# Mutating a minibinder against a Paenibacillus YokE-like PH domain-containing protein

The target was a YokE-like PH domain-containing protein from Paenibacillus.

Target sequence: MRTDEKELRAISLTLEAGEHIRSCIRCTYDLQQSSEKIPLCGMLAVTSQRIIFYSCTMGIPWVKFINYHHISQAKLEKDLSGTKGSILLINQGVNEVFCHLPNEDRIERFVAVLEQEAGISCEN

Starting binder sequence: MSRRVRRYRRRLRGASIRRLREIIAELRRRIAALPPGEEDLRSAYYIALFMAVDKLEEKEARAQ

Predicted starting complex, target first:
């Protein structure tokens, strides 16, 4: 099974009744744990109810849920050195960083859905 | 990997298909009973659930 198919299957296991995935994008989540950042490659999903991120790095699954009502700010940062884009979400006062988003068209489509579902406007 | 995660992984490795199904059912009950706003605990239960489901599927595939 392909990595992205496994990631989407895992996210689907977490969905509640009537909850649907609206958009998803592969990226890297910068997990802040104590004084370290731990990069987790995975799938970021915007659903009809919330944000779900799933990673299975080195055989270790990890999942995070972000409630739309807890997001006070979202920011889309441009890649200044020719790499990839990133999304910053302020979730209950905590910076959630999703980096290495793949290409401009997919980023724009994902962000448009995120803005619609979360009822926010991403800053540039 | 934490000592707790390694211990749980070892427990799953030694579990029968029947025992894995029991573990999965219990985890699903605990998840369903969580009050709203317990996102960290929900994540921890789902992580445990993913590990158990993955091991179950592995063992079921070997049994065929």
């Amino acid at each position: 099974m392909r990595t992205d198919e496994k990631e989407l299957r895992a996210i689907s296991l977490t969905l509640e009744a009537g909850e649907h995935i609206r958009s998803c994008i592969r990226c890297t989540y910068d997990l802040q744990q104590s004084s370290e950042k731990i990069p987790l490659c995975g799938m970021l999903a915007v659903t009809s109810q919330r944000i779900i991120f799933y990673s299975c790095t080195m055989g270790i699954p990890w999942v995070k849920f972000i409630n739309y009502h807890h997001i006070s700010q979202a920011k889309l940062e441009k890649d200044l050195s020719g790499t990839k884009g990133s999304i910053l979400l302020i979730n209950q006062g905590v910076n959630e960083v999703f980096c290495h988003l793949p290409n401009e068209d997919r980023i724009e489509r994902f962000v448009a859905v995120l803005e619609q579902e979360a009822g926010i406007s991403c800053e540039n | 990997m934490s000592r707790r995660v390694r211990r749980y992984r070892r427990r799953l490795r030694g579990a029968s298909i029947r025992r894995l199904r029991e573990i999965i059912a219990e985890l699903r009950r605990r998840i369903a009973a969580l009050p709203p706003g317990e996102e960290d605990l929900r994540s921890a239960y789902y992580i445990a659930l993913f590990m158990a489901v993955d091991k179950l599927e592995e063992k079921e595939a070997r049994a065929q």

Binding was never measured here, and every structure and outcome is a computed prediction.

## Step 1: Met51 to Ile

Changing the binder's Met51 to Ile was expected to help. Both side chains, on the third helix, rested against the target's Pro61, and the binder's Ser2 gained a contact with target Ile60. The branched, less flexible isoleucine may have made a steadier partner for the proline ring. This design became the baseline for further mutations.

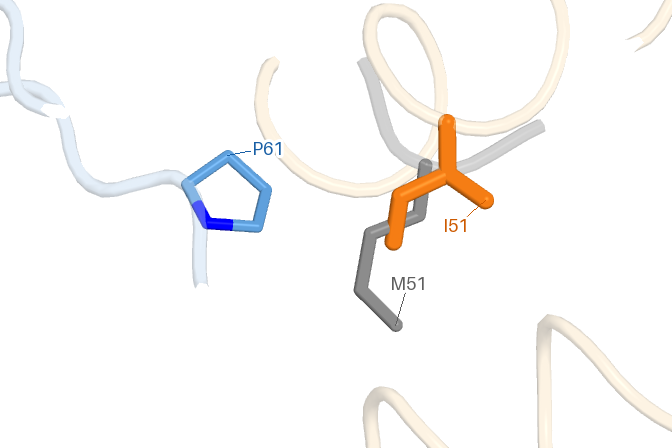
Met51 to Ile beside target Pro61, with the old side chain in gray, the new one in orange and the target in blue. Each close-up shows one of several predicted models, with close polar atoms joined by dashes; the text goes by what most predictions agree on, which may be fewer bonds.

## Step 2: Val5 to Leu

Val5 to Leu, in the first helix, was expected to make little difference and was not kept. Valine had touched target Ile60 and Pro61, whereas leucine found no lasting partner, and binder Ser2 also let go of Ile60. These contacts apparently counted for little.

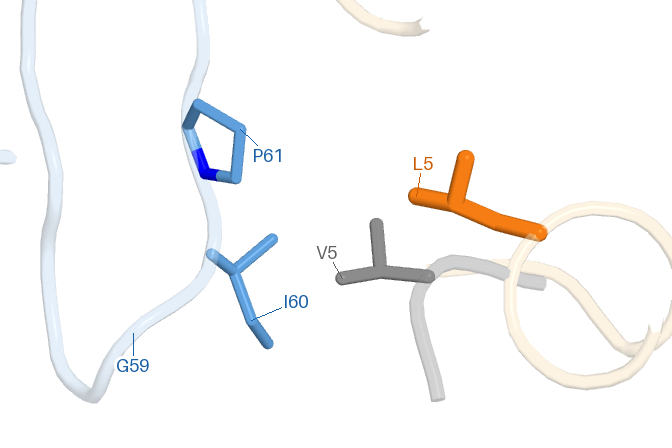
Val5 to Leu near target Gly59, Ile60 and Pro61.

## Step 3: Arg9 to Thr, Ser43 to Met and Ile51 to Trp

Together, Arg9 to Thr, Ser43 to Met and Ile51 to Trp were expected to hurt badly. Binder positions 9 and 43 lost their hydrogen bonds to the target backbone at Gly59 and Val63, although the methionine still touched Val63 and the tryptophan still met Pro61.

The binder shifted, bringing its Val53 and Asp54 against the target's Arg9 and taking its Arg42 off target Phe65. Either the missing bonds or the added bulk could have been responsible. The baseline stood.

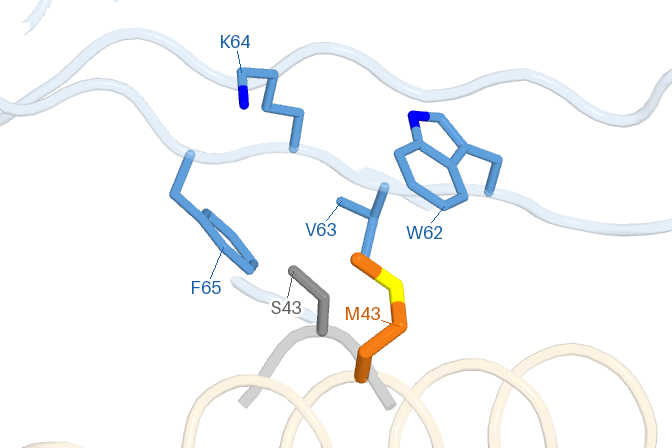
Ser43 to Met with target Trp62, Val63, Lys64 and Phe65.

## Step 4: Ala25 to Arg

No real change was expected from Ala25 to Arg. Neither residue at this second-helix position held a contact with the target, which probably explains why a long, charged side chain was tolerated. Alanine stayed.

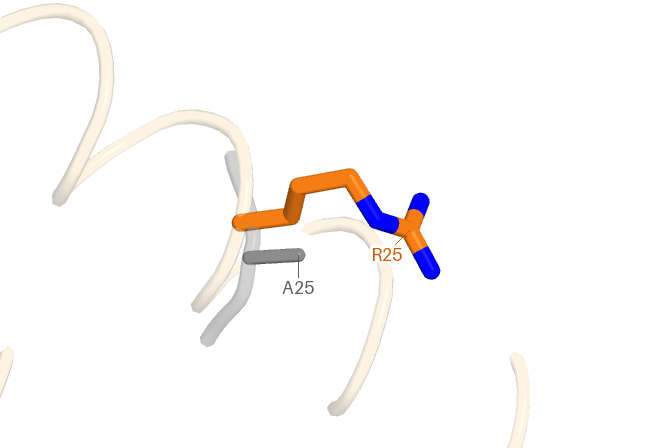
Ala25 to Arg, with no target residue near enough to show.

## Step 5: Phe50 to Ser

Phe50 to Ser was expected to hurt severely and was discarded. From the third helix, the phenylalanine had reached across the target's helical Ala10, Leu13 and Thr14 and its strand residues Tyr54, Pro61 and Val63. With serine, the binder could no longer be placed reliably. A small polar group presumably could not fill this largely hydrophobic pocket.

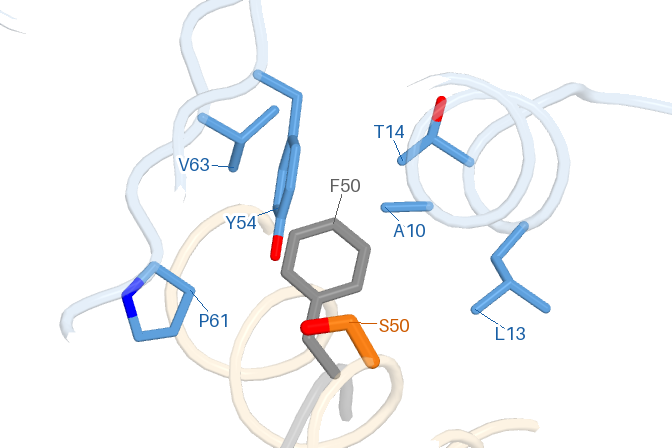
Phe50 to Ser among target Ala10, Leu13, Thr14, Tyr54, Pro61 and Val63.

## Step 6: Arg42 to Glu, Tyr46 to Glu and Phe50 to Tyr

The combination of Arg42 to Glu, Tyr46 to Glu and Phe50 to Tyr was expected to hurt greatly, so none was kept. Binder Arg42 had sat near the target's Arg50, where a negative charge might seem attractive. However, the variant also removed the Tyr46 ring from target Thr14 and Phe65 and added a hydroxyl to the ring that had filled the pocket. No dependable complex emerged, and the effects could not be separated.

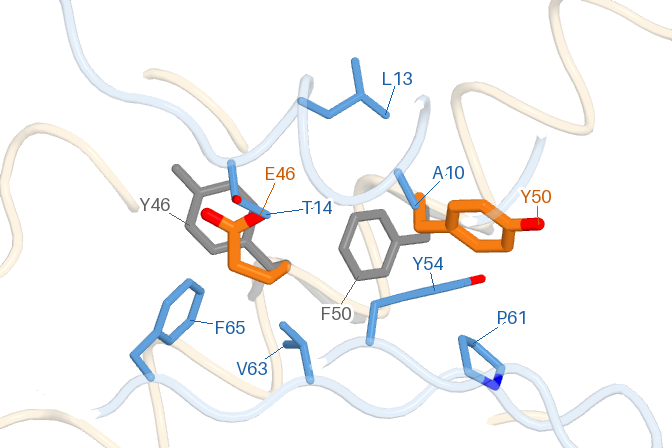
Phe50 to Tyr and Tyr46 to Glu, overlaid on the earlier pose, with target residues including Leu13, Thr14, Tyr54 and Phe65.

## Step 7: Arg28 to Trp

In the second helix, Arg28 to Trp was expected to hurt. Arginine had only grazed target Leu13, while tryptophan settled against it. That looks like a reasonable hydrophobic pairing, so the contacts did not explain the setback. Arginine was retained.

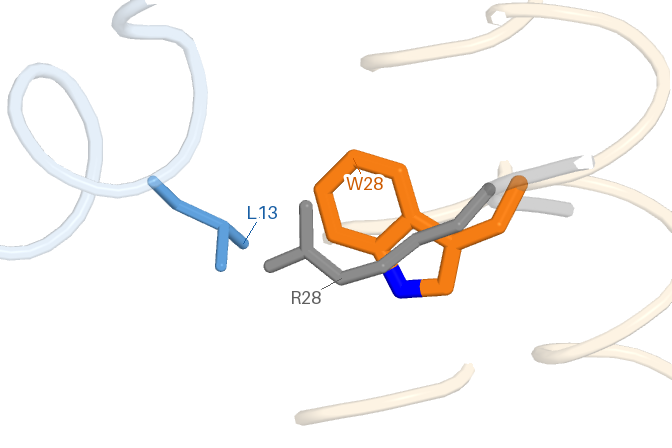
Arg28 to Trp next to target Leu13.

## Step 8: Arg42 to Val, Phe50 to Ala and Glu57 to Asn

Arg42 to Val, Phe50 to Ala and Glu57 to Asn were jointly expected to hurt a great deal. In the baseline, these binder residues had respectively leaned on target Phe65, filled the pocket and formed a salt bridge with target Arg9. The variant had no trustworthy placement and was dropped. Losing the ring was a plausible cause, given step 5, but the other mutations may have contributed.

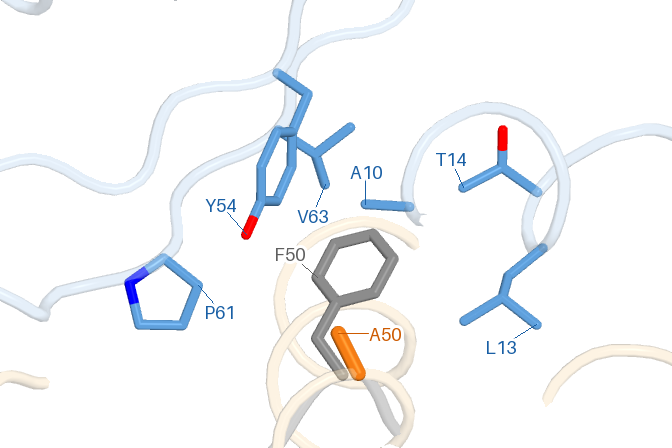
Phe50 to Ala, overlaid on the earlier pose, amid target Ala10, Leu13, Thr14, Tyr54, Pro61 and Val63.

## Step 9: Tyr46 to Asn

On its own, Tyr46 to Asn was expected to hurt sharply. One helical turn from binder Phe50, the tyrosine had spanned target Thr14 and Phe65. Asparagine left the binder's position uncertain, probably because a short amide cannot cover the surface that an aromatic ring does. Tyrosine remained.

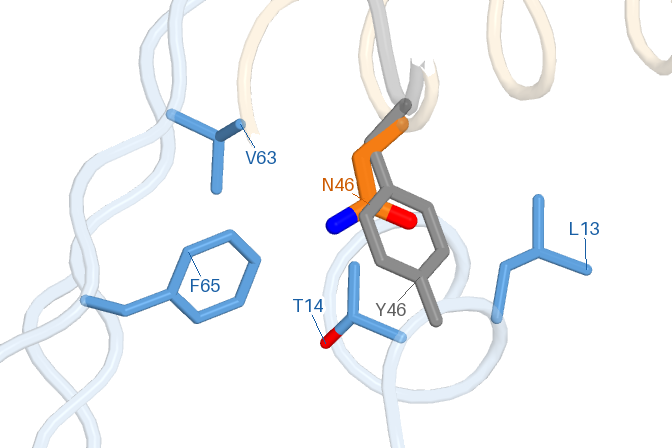
Tyr46 to Asn, overlaid on the earlier pose, with target Leu13, Thr14, Val63 and Phe65.

## Step 10: Ser43 to Trp

Ser43 to Trp was expected to help, and it entered the baseline. Like serine, tryptophan touched target Val63 and hydrogen bonded to its backbone, but it also reached target Trp62.

Elsewhere, binder Leu49 met target Leu13, and the target's Arg9 gained a contact with binder Val53 and a salt bridge with binder Asp54. The binder's Arg42 moved away from target Phe65 and the similarly charged Arg50. The benefit may have come from the larger ring, these adjustments, or both.

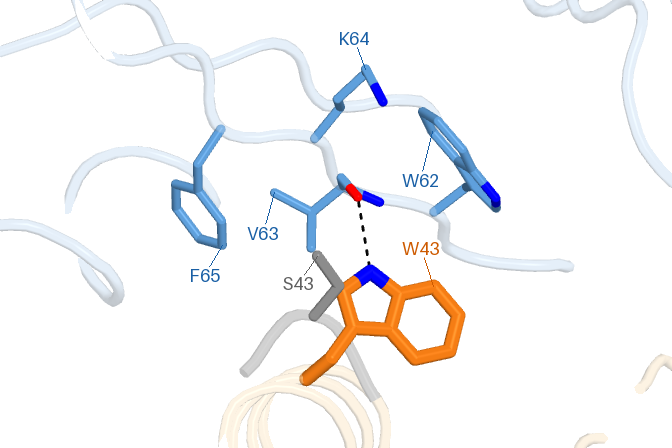
Ser43 to Trp alongside target Trp62, Val63, Lys64 and Phe65.

## Step 11: Met1 to Asn, Arg30 to Lys and Phe50 to Leu

As a set, Met1 to Asn, Arg30 to Lys and Phe50 to Leu were expected to hurt heavily, and the baseline held. No convincing arrangement of the two proteins was found. Binder Met1 had merely brushed target Ile60, and binder Arg30 had no stable partner on the target. Suspicion therefore fell on position 50, where leucine is hydrophobic but lacks phenylalanine's broad, flat face.

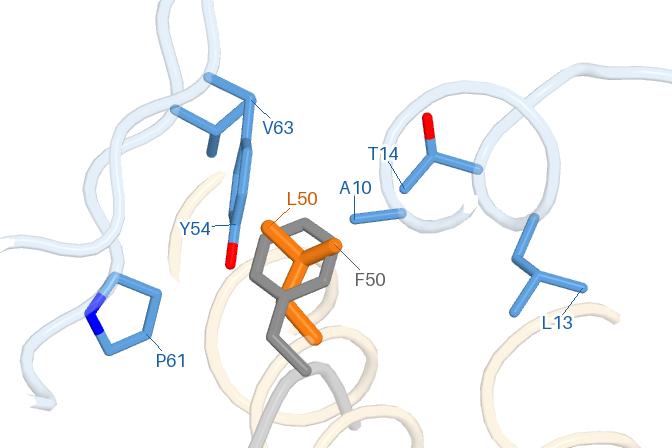
Phe50 to Leu with target Ala10, Leu13, Thr14, Tyr54, Pro61 and Val63.

## Step 12: Leu34 to Val, Glu39 to Asn and Trp43 to Ala

Combining Leu34 to Val, Glu39 to Asn and Trp43 to Ala was expected to help, and all three were carried forward. Binder Glu39 had made no lasting contact, but asparagine lay against target Phe65 and hydrogen bonded to its backbone and to target Asn67. An amide can both donate and accept hydrogen bonds, which may suit this end of the strand.

Binder Ala43 gave up target Trp62 and the backbone bond, touching Val63 and Phe65 instead, while position 34, in a binder loop, stayed off the interface. The contacts gained by binder Leu49, Val53 and Asp54 disappeared, and its Arg42 returned to target Phe65 and Arg50. This step alone could not assign the credit.

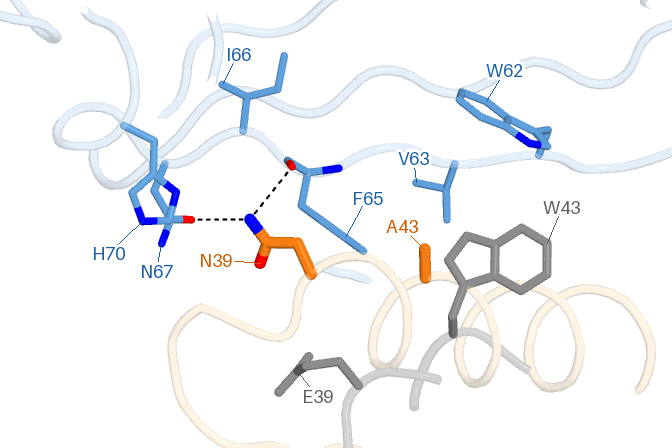
Trp43 to Ala and Glu39 to Asn along target residues including Trp62, Val63, Phe65 and Asn67.

## Step 13: Gly37 to Ser

Gly37 to Ser was expected neither to help nor to hurt. The loop glycine had only skimmed target Asn67 and His70, and serine made no persistent contact, so there seemed little to lose. The baseline kept glycine.

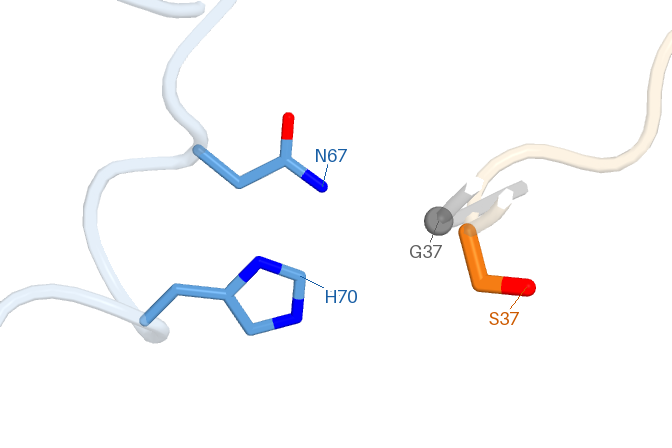
Gly37 to Ser near target Asn67 and His70.

## Step 14: Arg42 to Leu, Ala43 to Leu and Phe50 to Ile

Arg42 to Leu, Ala43 to Leu and Phe50 to Ile were expected to hurt when made together, and were set aside. Binder Leu42 avoided the like charge of target Arg50 but lost Phe65, while binder Leu43 kept alanine's partners. Isoleucine still reached target Ala10, Leu13 and Tyr54, but not Thr14, Pro61 or Val63. Binder Asn39 also lost its contacts, so both a partly filled pocket and missing hydrogen bonds may have mattered.

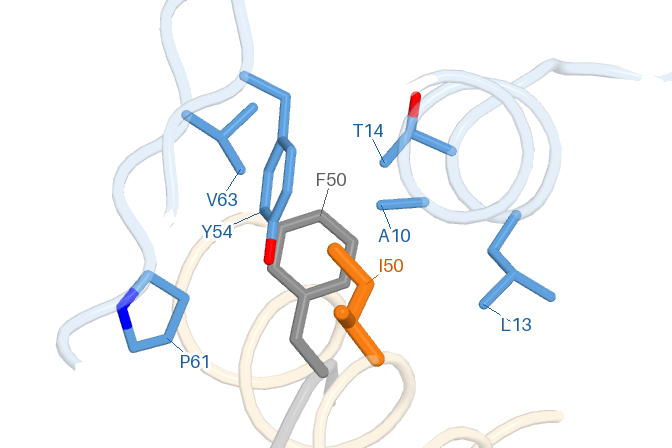
Phe50 to Ile among target Ala10, Leu13, Thr14, Tyr54, Pro61 and Val63.

## Step 15: Val5 to Leu, Asn39 to Gln and Phe50 to Leu

Making Val5 to Leu, Asn39 to Gln and Phe50 to Leu at once was expected to hurt badly. The first mutation had been neutral in step 2, and the glutamine still touched target Phe65 while hydrogen bonding to target Arg50 and Asn67.

The likeliest culprit was binder Leu50, which fell short of target Thr14, Pro61 and Val63. Binder Ile47 picked up a contact with Val63, but binder Tyr46 lost a hydrogen bond to the Thr14 backbone. Nothing was carried forward.

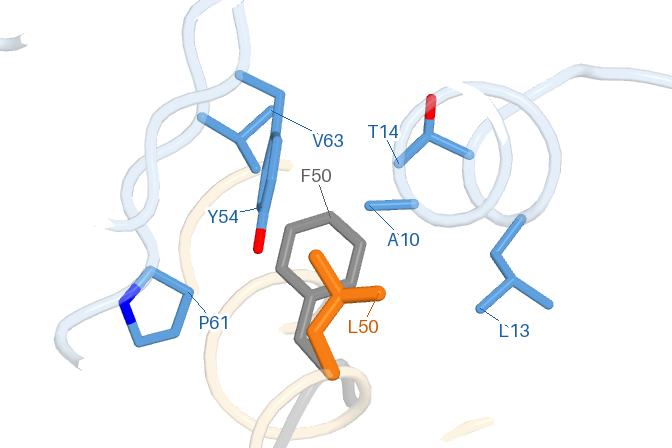
Phe50 to Leu facing target Ala10, Leu13, Thr14, Tyr54, Pro61 and Val63.

## Step 16: Ile47 to Val

Trimming Ile47 to Val was expected to leave things much as they were. Valine, one carbon smaller, kept the contact with target Pro61 and lost the one with Trp62, suggesting that the latter was dispensable. Isoleucine stayed in the baseline.

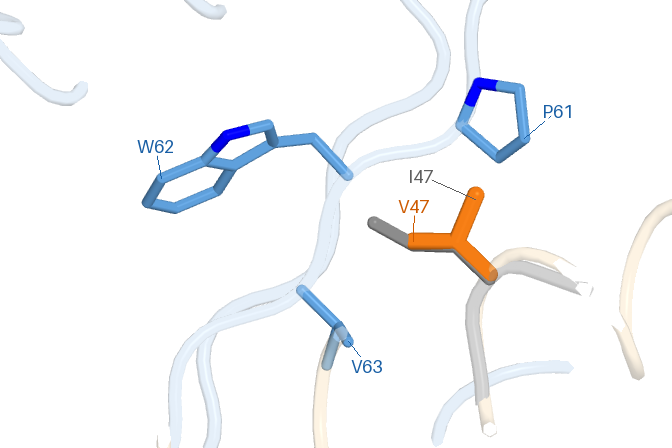
Ile47 to Val beside target Pro61, Trp62 and Val63.

## Step 17: Ala43 to Ser

Little effect was expected from Ala43 to Ser, and alanine was retained. Serine preserved the contacts with target Val63 and Phe65 and restored the hydrogen bond to the Val63 backbone. That bond may only have repaid the cost of taking a hydroxyl out of water.

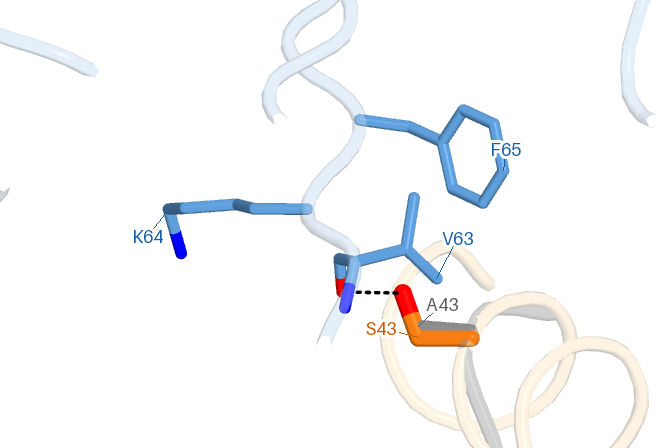
Ala43 to Ser with target Val63, Lys64 and Phe65.

## Step 18: Glu57 to Asn

Glu57 to Asn was expected to hurt severely and was not adopted. Late in the third helix, glutamate had formed a salt bridge with the target's Arg9, which the shorter, neutral asparagine hardly reached. Binder Ser2 also lost target Ile60, but that had been harmless in step 2, pointing to the broken charge pair as the cause.

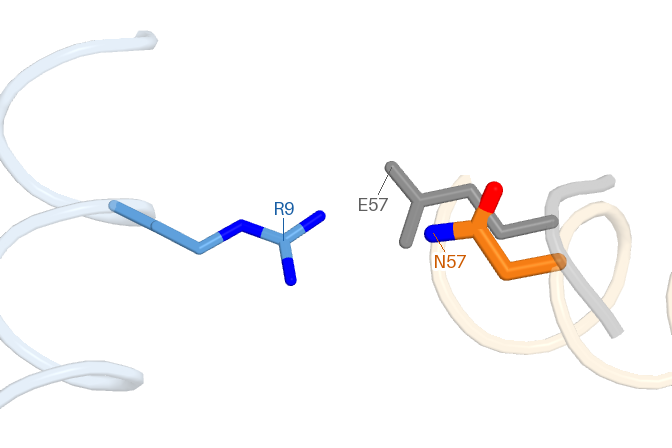
Glu57 to Asn opposite target Arg9.

## Step 19: Asn39 to Glu

Returning Asn39 to Glu was expected to hurt, so asparagine stayed. The hydrogen bonds to target Asn67 and the Phe65 backbone vanished, leaving only a glancing contact with Phe65. A charged glutamate side chain cannot donate hydrogen bonds, which may explain the loss. This single reversal supported a role for Asn39 in the gain at step 12.

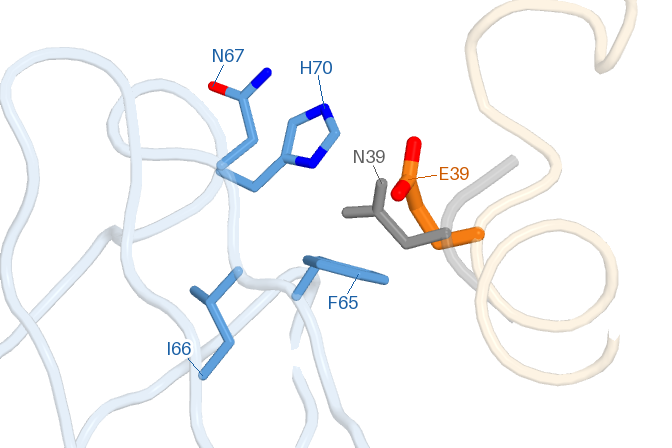
Asn39 to Glu near target Phe65, Ile66, Asn67 and His70.

## The resulting design

The best design came from step 12 and carried Leu34 to Val, Glu39 to Asn, Ser43 to Ala and Met51 to Ile. Together, these mutations were expected to help greatly relative to the start, and the interface was predicted with confidence.

Final binder sequence: MSRRVRRYRRRLRGASIRRLREIIAELRRRIAAVPPGENDLRAAYYIALFIAVDKLEEKEARAQ

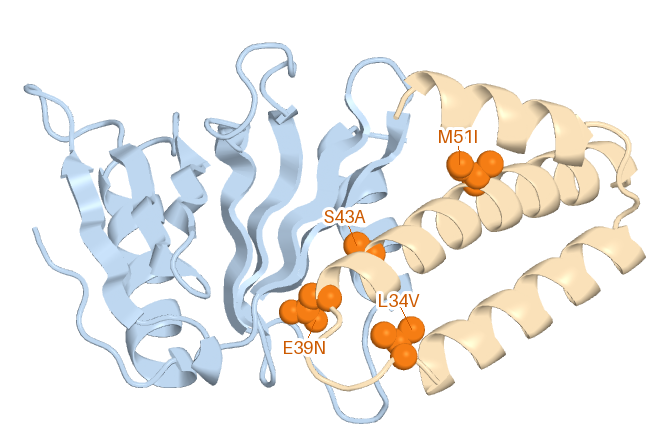
The final complex, with the target in pale blue, the binder in pale orange and side chains that differ from the start as orange spheres.

## What this target wants from a binder

The predictions favored an interface carried by the binder's third helix. At its center were Phe50, filling the pocket between the target's helix and strands, and Tyr46, lying across target Thr14 and Phe65. Polar residues held either end: binder Asn39 hydrogen bonded to target Phe65 and Asn67, and binder Glu57 paired with target Arg9.

Around that core, isoleucine was preferred to methionine at binder position 51, against target Pro61, and either isoleucine or valine served at 47. Position 43 was more permissive, with tryptophan beating serine in one baseline and alanine matching serine in another.

The predictions argued against shrinking binder Tyr46 to a short polar residue, swapping Glu57 for a short neutral one, or putting glutamate at 39. Every design that replaced Phe50 also fared worse, though only serine was tested alone. Extra contact was no guarantee of improvement, as tryptophan at binder position 28 showed.